The starting design is an 81-residue minibinder that lays its first strand and its helix against a largely helical face of the target, a coenzyme Q-binding COQ10 START domain-containing protein from Magnetospirillum. All structures and binding effects here come from computer prediction, not laboratory measurement.

Target: MALSGRMRADFPGLTPAQLYAIAADIEAYPTFIPWCRAARIVERADGIWRVENHFGAGPVDVTFTSLARPAPPDRLEITSTDGPFRDFRLAWRFAPIKTGGARAIAEYRLALKSPLLQGLAALSMGEVERRVLHNFHARACAIYKV

Starting design: MKKLFTIFFVEEFFKEGGFDEEGFNKRFEDKKRSAEELAKKHLGDKWKIELEKVVQIEPNVENPSEELTVITWYATVYELD

Computed backbone of the complex, before any changes:
Amino acid sequence: MALSGRMRADFPGLTPAQLYAIAADIEAYPTFIPWCRAARIVERADGIWRVENHFGAGPVDVTFTSLARPAPPDRLEITSTDGPFRDFRLAWRFAPIKTGGARAIAEYRLALKSPLLQGLAALSMGEVERRVLHNFHARACAIYKV
Amino acid sequence: MKKLFTIFFVEEFFKEGGFDEEGFNKRFEDKKRSAEELAKKHLGDKWKIELEKVVQIEPNVENPSEELTVITWYATVYELD
Repeated sequence: MALSGRMRADFPGLTPAQLYAIAADIEAYPTFIPWCRAARIVERADGIWRVENHFGAGPVDVTFTSLARPAPPDRLEITSTDGPFRDFRLAWRFAPIKTGGARAIAEYRLALKSPLLQGLAALSMGEVERRVLHNFHARACAIYKV
Repeated sequence: MKKLFTIFFVEEFFKEGGFDEEGFNKRFEDKKRSAEELAKKHLGDKWKIELEKVVQIEPNVENPSEELTVITWYATVYELD
């Protein structure tokens, strides 16, 4: 059993590379990714970044290692099979819009090791999606003054 | 007693038309009920859920003179011995 979803947002006046730069700035994630308390790149080798993550919501904390595969200027994939994840995948893509500006697309797949936790996570994913999109937009506005 | 998972329910206020408190509470109660059913299915009677409401104020990025109120319900599921 796995959850999957897709988030899309359009950014007038920005480029795909500008959006990519936000997503690829993983060590800044605690400032805009919901419930992220820490994210640290501990190794960069062979085009892969190893990231140590700490997320928390209320009294629950989780830590896990993930692998980020940057593909500048317009794609980034993050995966994990550590901690609670049987299989976690988040794929960012950024593309120009014909009328100007850029589009961010994030697709995710979330398979947790526990069936109970998988069911509980499903109850919150809509809120997580909305919060991620809101905060990504806010970060873009803050950095690029738009 | 183990802390298993926290469920989120979030509502934001910056929209014309105000906060639909009745709708918000109903959606939260539906989610809480779903969490209770899952906990009962997997843990029998050996669980509890604790609630916490957190209110945060954030600046509205598109209009910095305006504030965004974010209300989050946390429902933490615990497994009992």

The binder's Phe5, Ile7, Leu38 and Leu43 cover a greasy patch formed by target Leu116, Leu117, Leu120 and Leu123. Further along, binder Lys31 pairs with target Glu127, and binder Glu12 and Glu58 with target Arg131. Each mutant is built on and compared with the reference, the best design so far.

What does Ala35Phe + Glu62His do?

Result: Computed binding goes down sharply, and no reliable pose emerges. Helix residue Ala35 only grazes target Leu120 and Leu123, as loop residue Glu62 does target His137. The gap at binder position 35 may be too small for a ring.

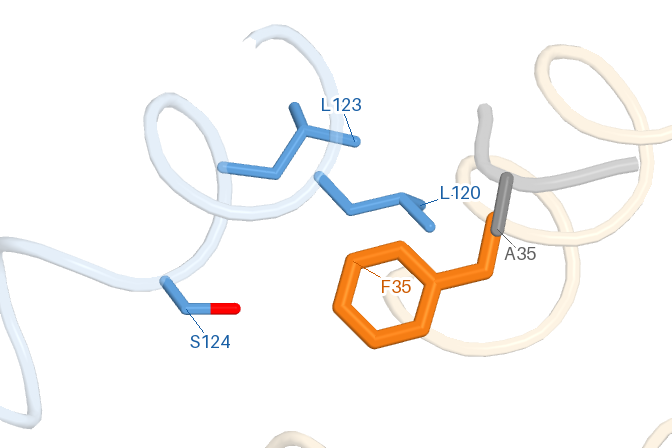
Ala35Phe, with the old side chain gray, the new one orange, and target Leu120, Leu123 and Ser124 blue. Here and below, any dashes link polar atoms that lie close in one sampled model; only those that persist from model to model count as bonds in the text.

How does Ala39Glu + Glu62Arg fare?

Result: It is predicted to bind far worse. Helix position 39 loses its light touch on target Leu116, while Arg62 still only brushes target His137. A carboxylate plausibly suits the leucine patch poorly.

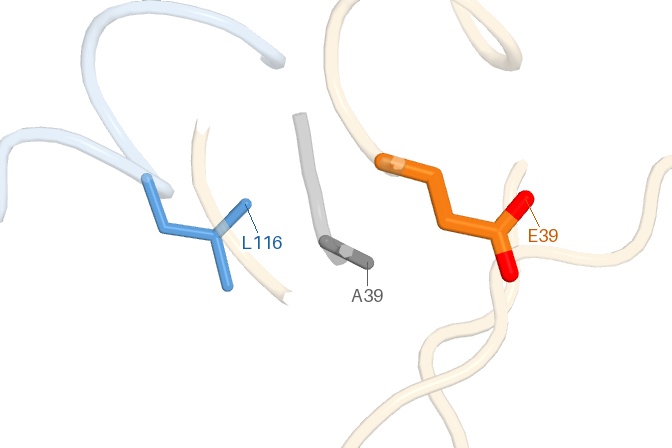
Ala39Glu beside target Leu116.

What follows from Lys31Phe + Glu58Arg?

Result: A large predicted loss, with the binder's placement uncertain. Both edits remove a salt bridge partner. Phenylalanine on the helix cannot pair with target Glu127, and arginine on the second strand may repel target Arg131.

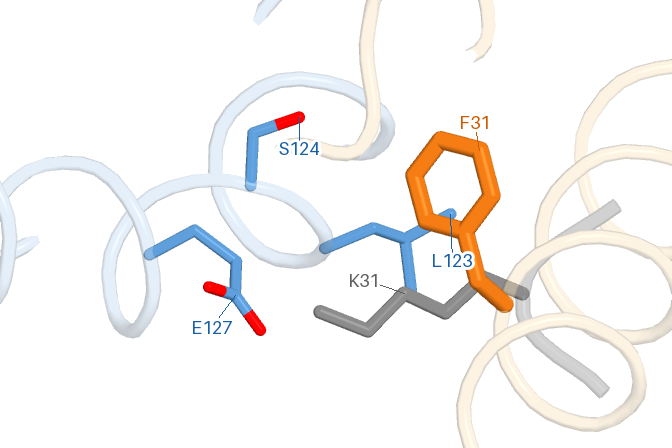
Lys31Phe with target Leu123, Ser124 and Glu127.

And Leu38Lys + Glu58Asn?

Result: Predicted affinity decreases steeply, again without a trustworthy pose. Lysine brings charge to a helix position that rests on target Gly119 and Leu120, while asparagine lacks the charge to pair with target Arg131. Either could be responsible.

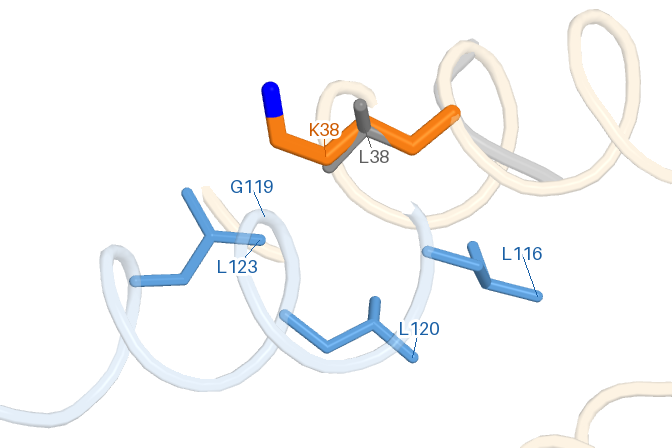
Leu38Lys with target Leu116, Gly119, Leu120 and Leu123.

Which way does Phe8Ser + His42Tyr go?

Result: Computed binding goes down. On the first strand, Phe8 lies against target Trp35, Ala57, Ser124 and Val128, whereas serine hardly reaches the surface. The salt bridges from binder Lys31 and Glu58 also disappear. Tyr42 keeps the helix's contacts with target Pro115 and Leu116, so serine is the likelier cause.

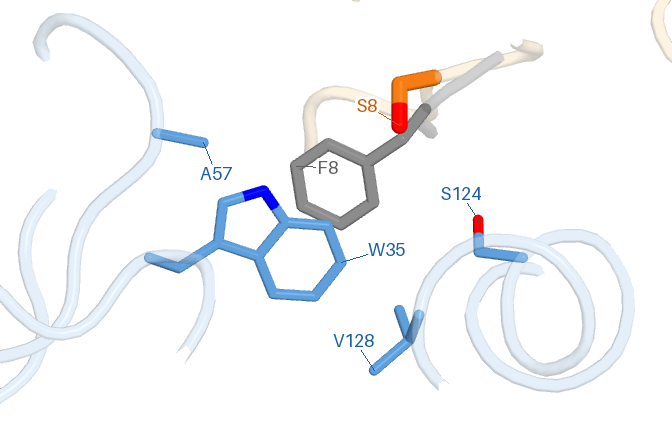
Phe8Ser with target Trp35, Ala57, Ser124 and Val128.

What about Phe9Arg + Glu58Pro?

Result: This mutant is predicted to bind worse. Arg9, on the first strand, gains a salt bridge to target Glu127, but target Arg131 loses its bridges to binder Glu58 and Glu12. One new charge pair apparently does not repay the losses.

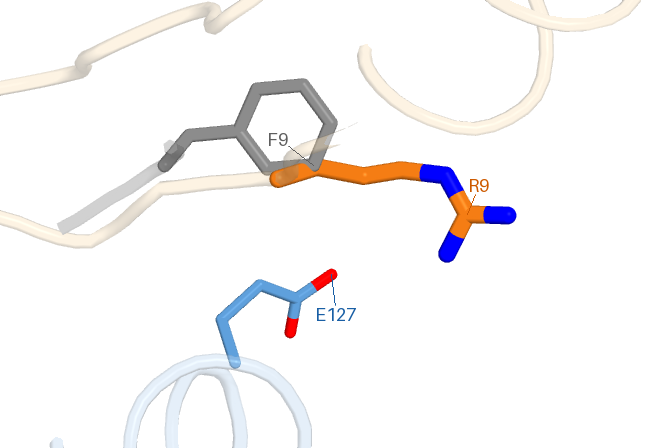
Phe9Arg beside target Glu127.

What would you expect of Phe8Pro + Ala35Val?

Result: Predicted affinity increases, and this mutant becomes the reference. Pro8 covers less than phenylalanine but keeps the contact with target Trp35 and the backbone hydrogen bond to target Ser124. Val35 settles against target Leu120, perhaps filling a space too large for alanine and too small for phenylalanine. Binder Ile7 gains target Leu117 and Ala121, though a few other contacts lapse. Neither edit can be credited alone.

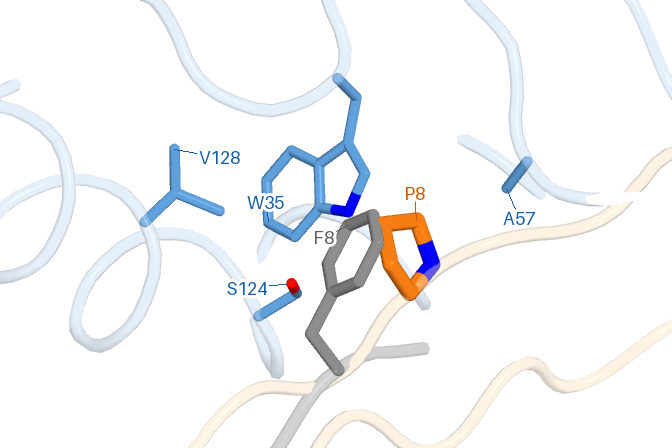
Phe8Pro with target Trp35, Ala57, Ser124 and Val128.

How does Lys31Glu + Val61Ser compare?

Result: A large predicted loss, leaving no dependable pose. Reversing the charge at binder position 31 probably sets it against target Glu127, and serine takes away the nonpolar loop side chain that meets target Ala138.

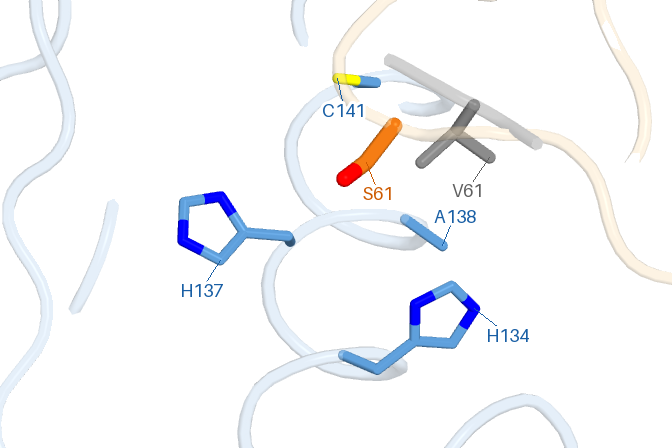
Val61Ser with target His134, His137, Ala138 and Cys141.

What happens with Val61Ile + Val70Tyr?

Result: Computed binding goes down. Ile61 still meets target Ala138, and Tyr70, on the third strand, still meets target Arg131. Binder Glu11 and Phe13 gain contacts at that end, while Ile7 and Phe9 lose some around the leucine patch. The added bulk may tilt the binder away from it.

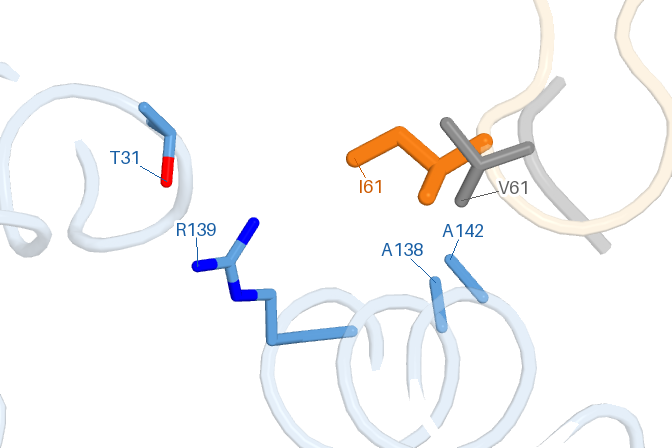
Val61Ile near target Ala138, Arg139 and Ala142, with the old binder laid onto the new pose.

Where does Thr6Ile + Lys31Phe land?

Result: It is predicted to bind much worse. Ile6, on the first strand, adds target Pro59 to its contact with target Val60, but Phe31 finds no stable partner. The lost bridge to target Glu127 is a likely cost, as is binder Ile7 leaving target Leu117 and Ala121.

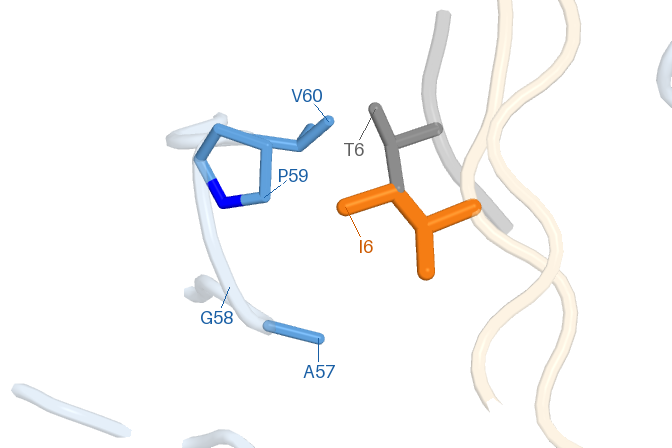
Thr6Ile with target Ala57, Gly58, Pro59 and Val60.

And Glu58Trp + Glu62Gln?

Result: Predicted affinity decreases. Trp58 lies against target Arg131 and His134 but cannot form a salt bridge, and Gln62 remains at the edge of target His137. Binder Phe5 and Ile7 lose hydrophobic contacts, which may outweigh the new packing.

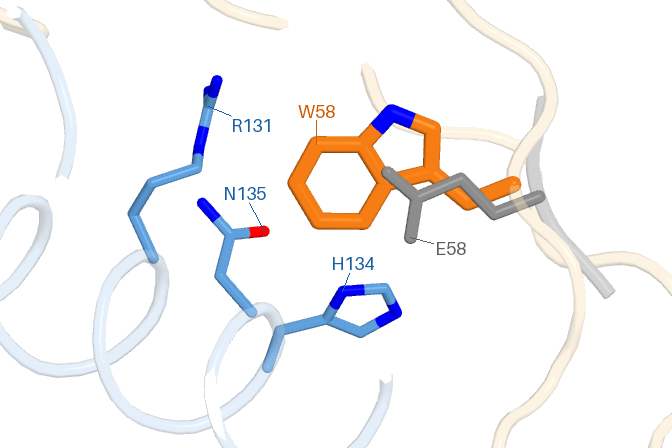
Glu58Trp near target Arg131, His134 and Asn135, with the old binder laid onto the new pose.

What does Lys3Ala + Phe9Leu do?

Result: Computed binding goes up sharply, making this the reference. On the first strand, Ala3 sits against target Pro59, which lysine only skims. Leu9 gives up phenylalanine's contacts with target Leu123 and Ser124 and just grazes target Glu127. The pose shifts: binder Thr6 trades target Val60 for a hydrogen bond to the backbone of target Ala57, and binder Phe5 trades target Leu116 for Ala121. The smaller side chains may let the strand seat better, though their separate roles are unknown.

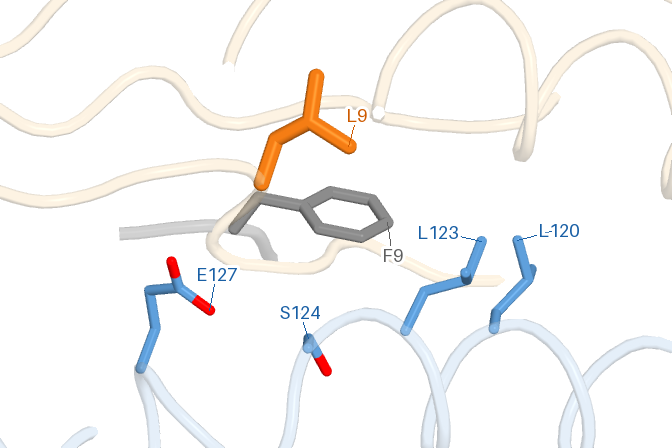
Phe9Leu with target Leu120, Leu123, Ser124 and Glu127.

How does Lys31Tyr + Val70Glu fare?

Result: The predicted loss is large. Glu70 gains a salt bridge to target Arg131, but Tyr31 loses both the bridge to target Glu127 and the hydrogen bond to the backbone of target Leu123. Binder Tyr74 also loses its hydrogen bond to target Trp35. A bridge elsewhere seems no substitute for the lysine's.

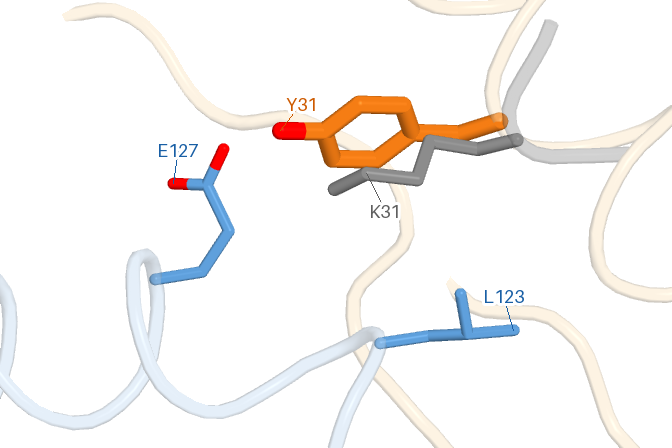
Lys31Tyr with target Leu123 and Glu127.

Which way does Glu11Gln + Leu38Tyr go?

Result: It is predicted to bind worse. On the first strand, Gln11 exchanges a salt bridge with target Arg131 for a backbone hydrogen bond to target Glu127, while binder Glu58 picks up the arginine. Tyr38 keeps target Gly119 but loses Leu120 and Leu123, suggesting that leucine fits this patch more closely.

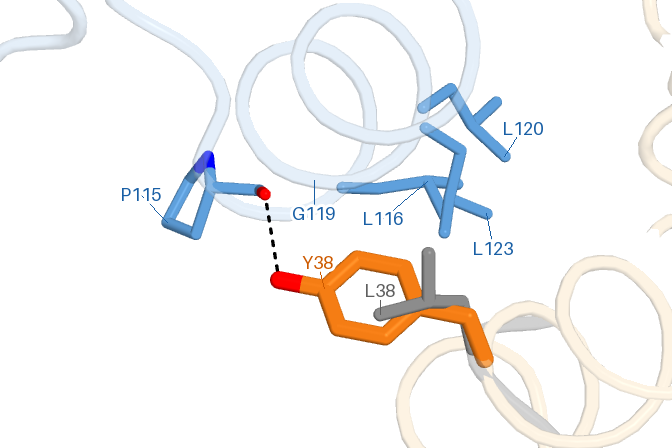
Leu38Tyr with target Pro115, Leu116, Gly119, Leu120 and Leu123.

What about Leu9Asn + His42Tyr?

Result: Predicted affinity decreases greatly. Asn9 grazes target Glu127 as leucine does, and Tyr42 retains target Pro115 and Leu116. The contacts do not explain this drop.

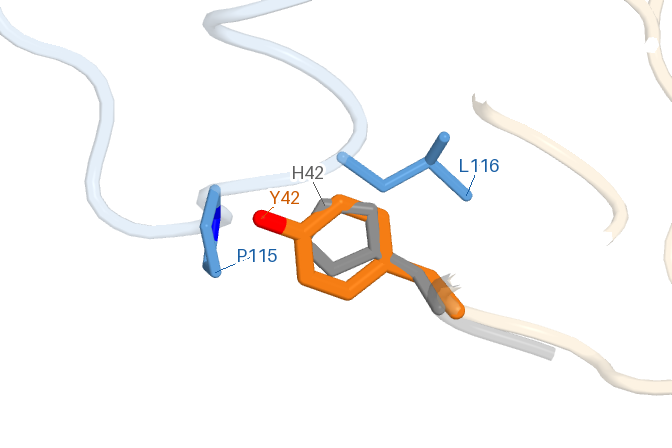
His42Tyr with target Pro115 and Leu116.

What follows from Val61Ile + Tyr74Gln?

Result: Computed binding goes down. Ile61 keeps target His137 and swaps Ala138 for Cys141. On the third strand, Gln74 loses tyrosine's packing and hydrogen bond with target Trp35, a plausible cause, although Ile61 may contribute.

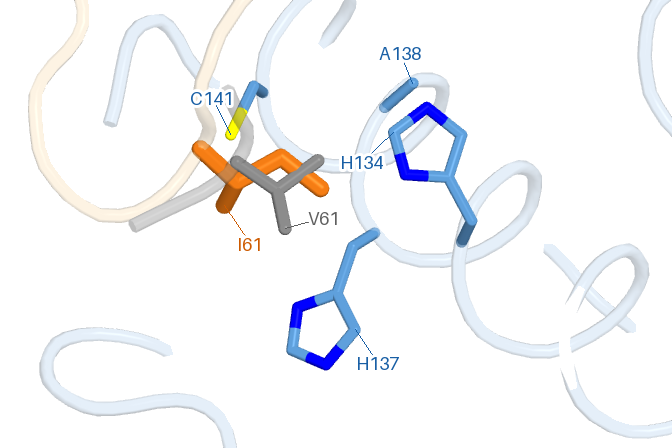
Val61Ile with target His134, His137, Ala138 and Cys141.

The best design of the series carries Lys3Ala + Phe8Pro + Phe9Leu + Ala35Val. It is predicted to bind far better than the start, with a confidently modelled interface.

Final design: MKALFTIPLVEEFFKEGGFDEEGFNKRFEDKKRSVEELAKKHLGDKWKIELEKVVQIEPNVENPSEELTVITWYATVYELD

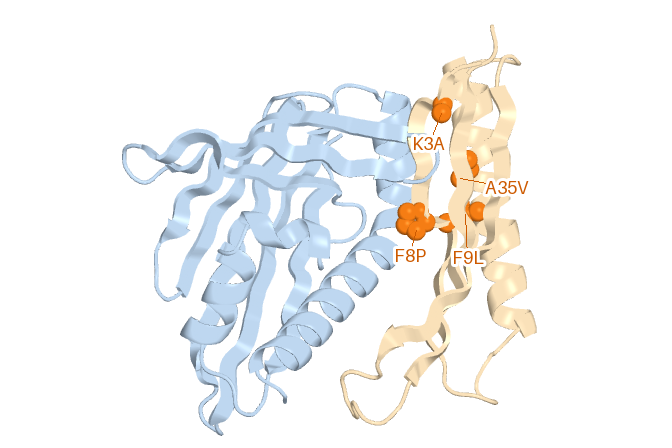
The final complex, with the target pale blue, the binder pale orange and the side chains that differ from the start as orange spheres.

So what does this target want? Because the edits come in pairs, preferences at single positions are inferences. The predictions favor close nonpolar cover of the target's leucine patch by binder Phe5, Ile7, Val35, Leu38 and Leu43, with His42 at its edge. Along the binder's first strand they favor compact residues: Ala3 against target Pro59, Thr6 bonded to the backbone of target Ala57, Pro8 against target Trp35, and leucine at position 9.

At the polar end, they favor binder Lys31 opposite target Glu127, and glutamates at binder positions 11 and 58 facing target Arg131 and His134. Binder Tyr74 offers target Trp35 a ring and a hydrogen bond, and binder Val61 suits target His137 and Ala138.

They disfavor replacing binder Lys31 or Glu58, adding charge at positions 38 or 39, putting polar side chains at 8 or 9, and introducing large aromatic rings at 35, 38 or 42.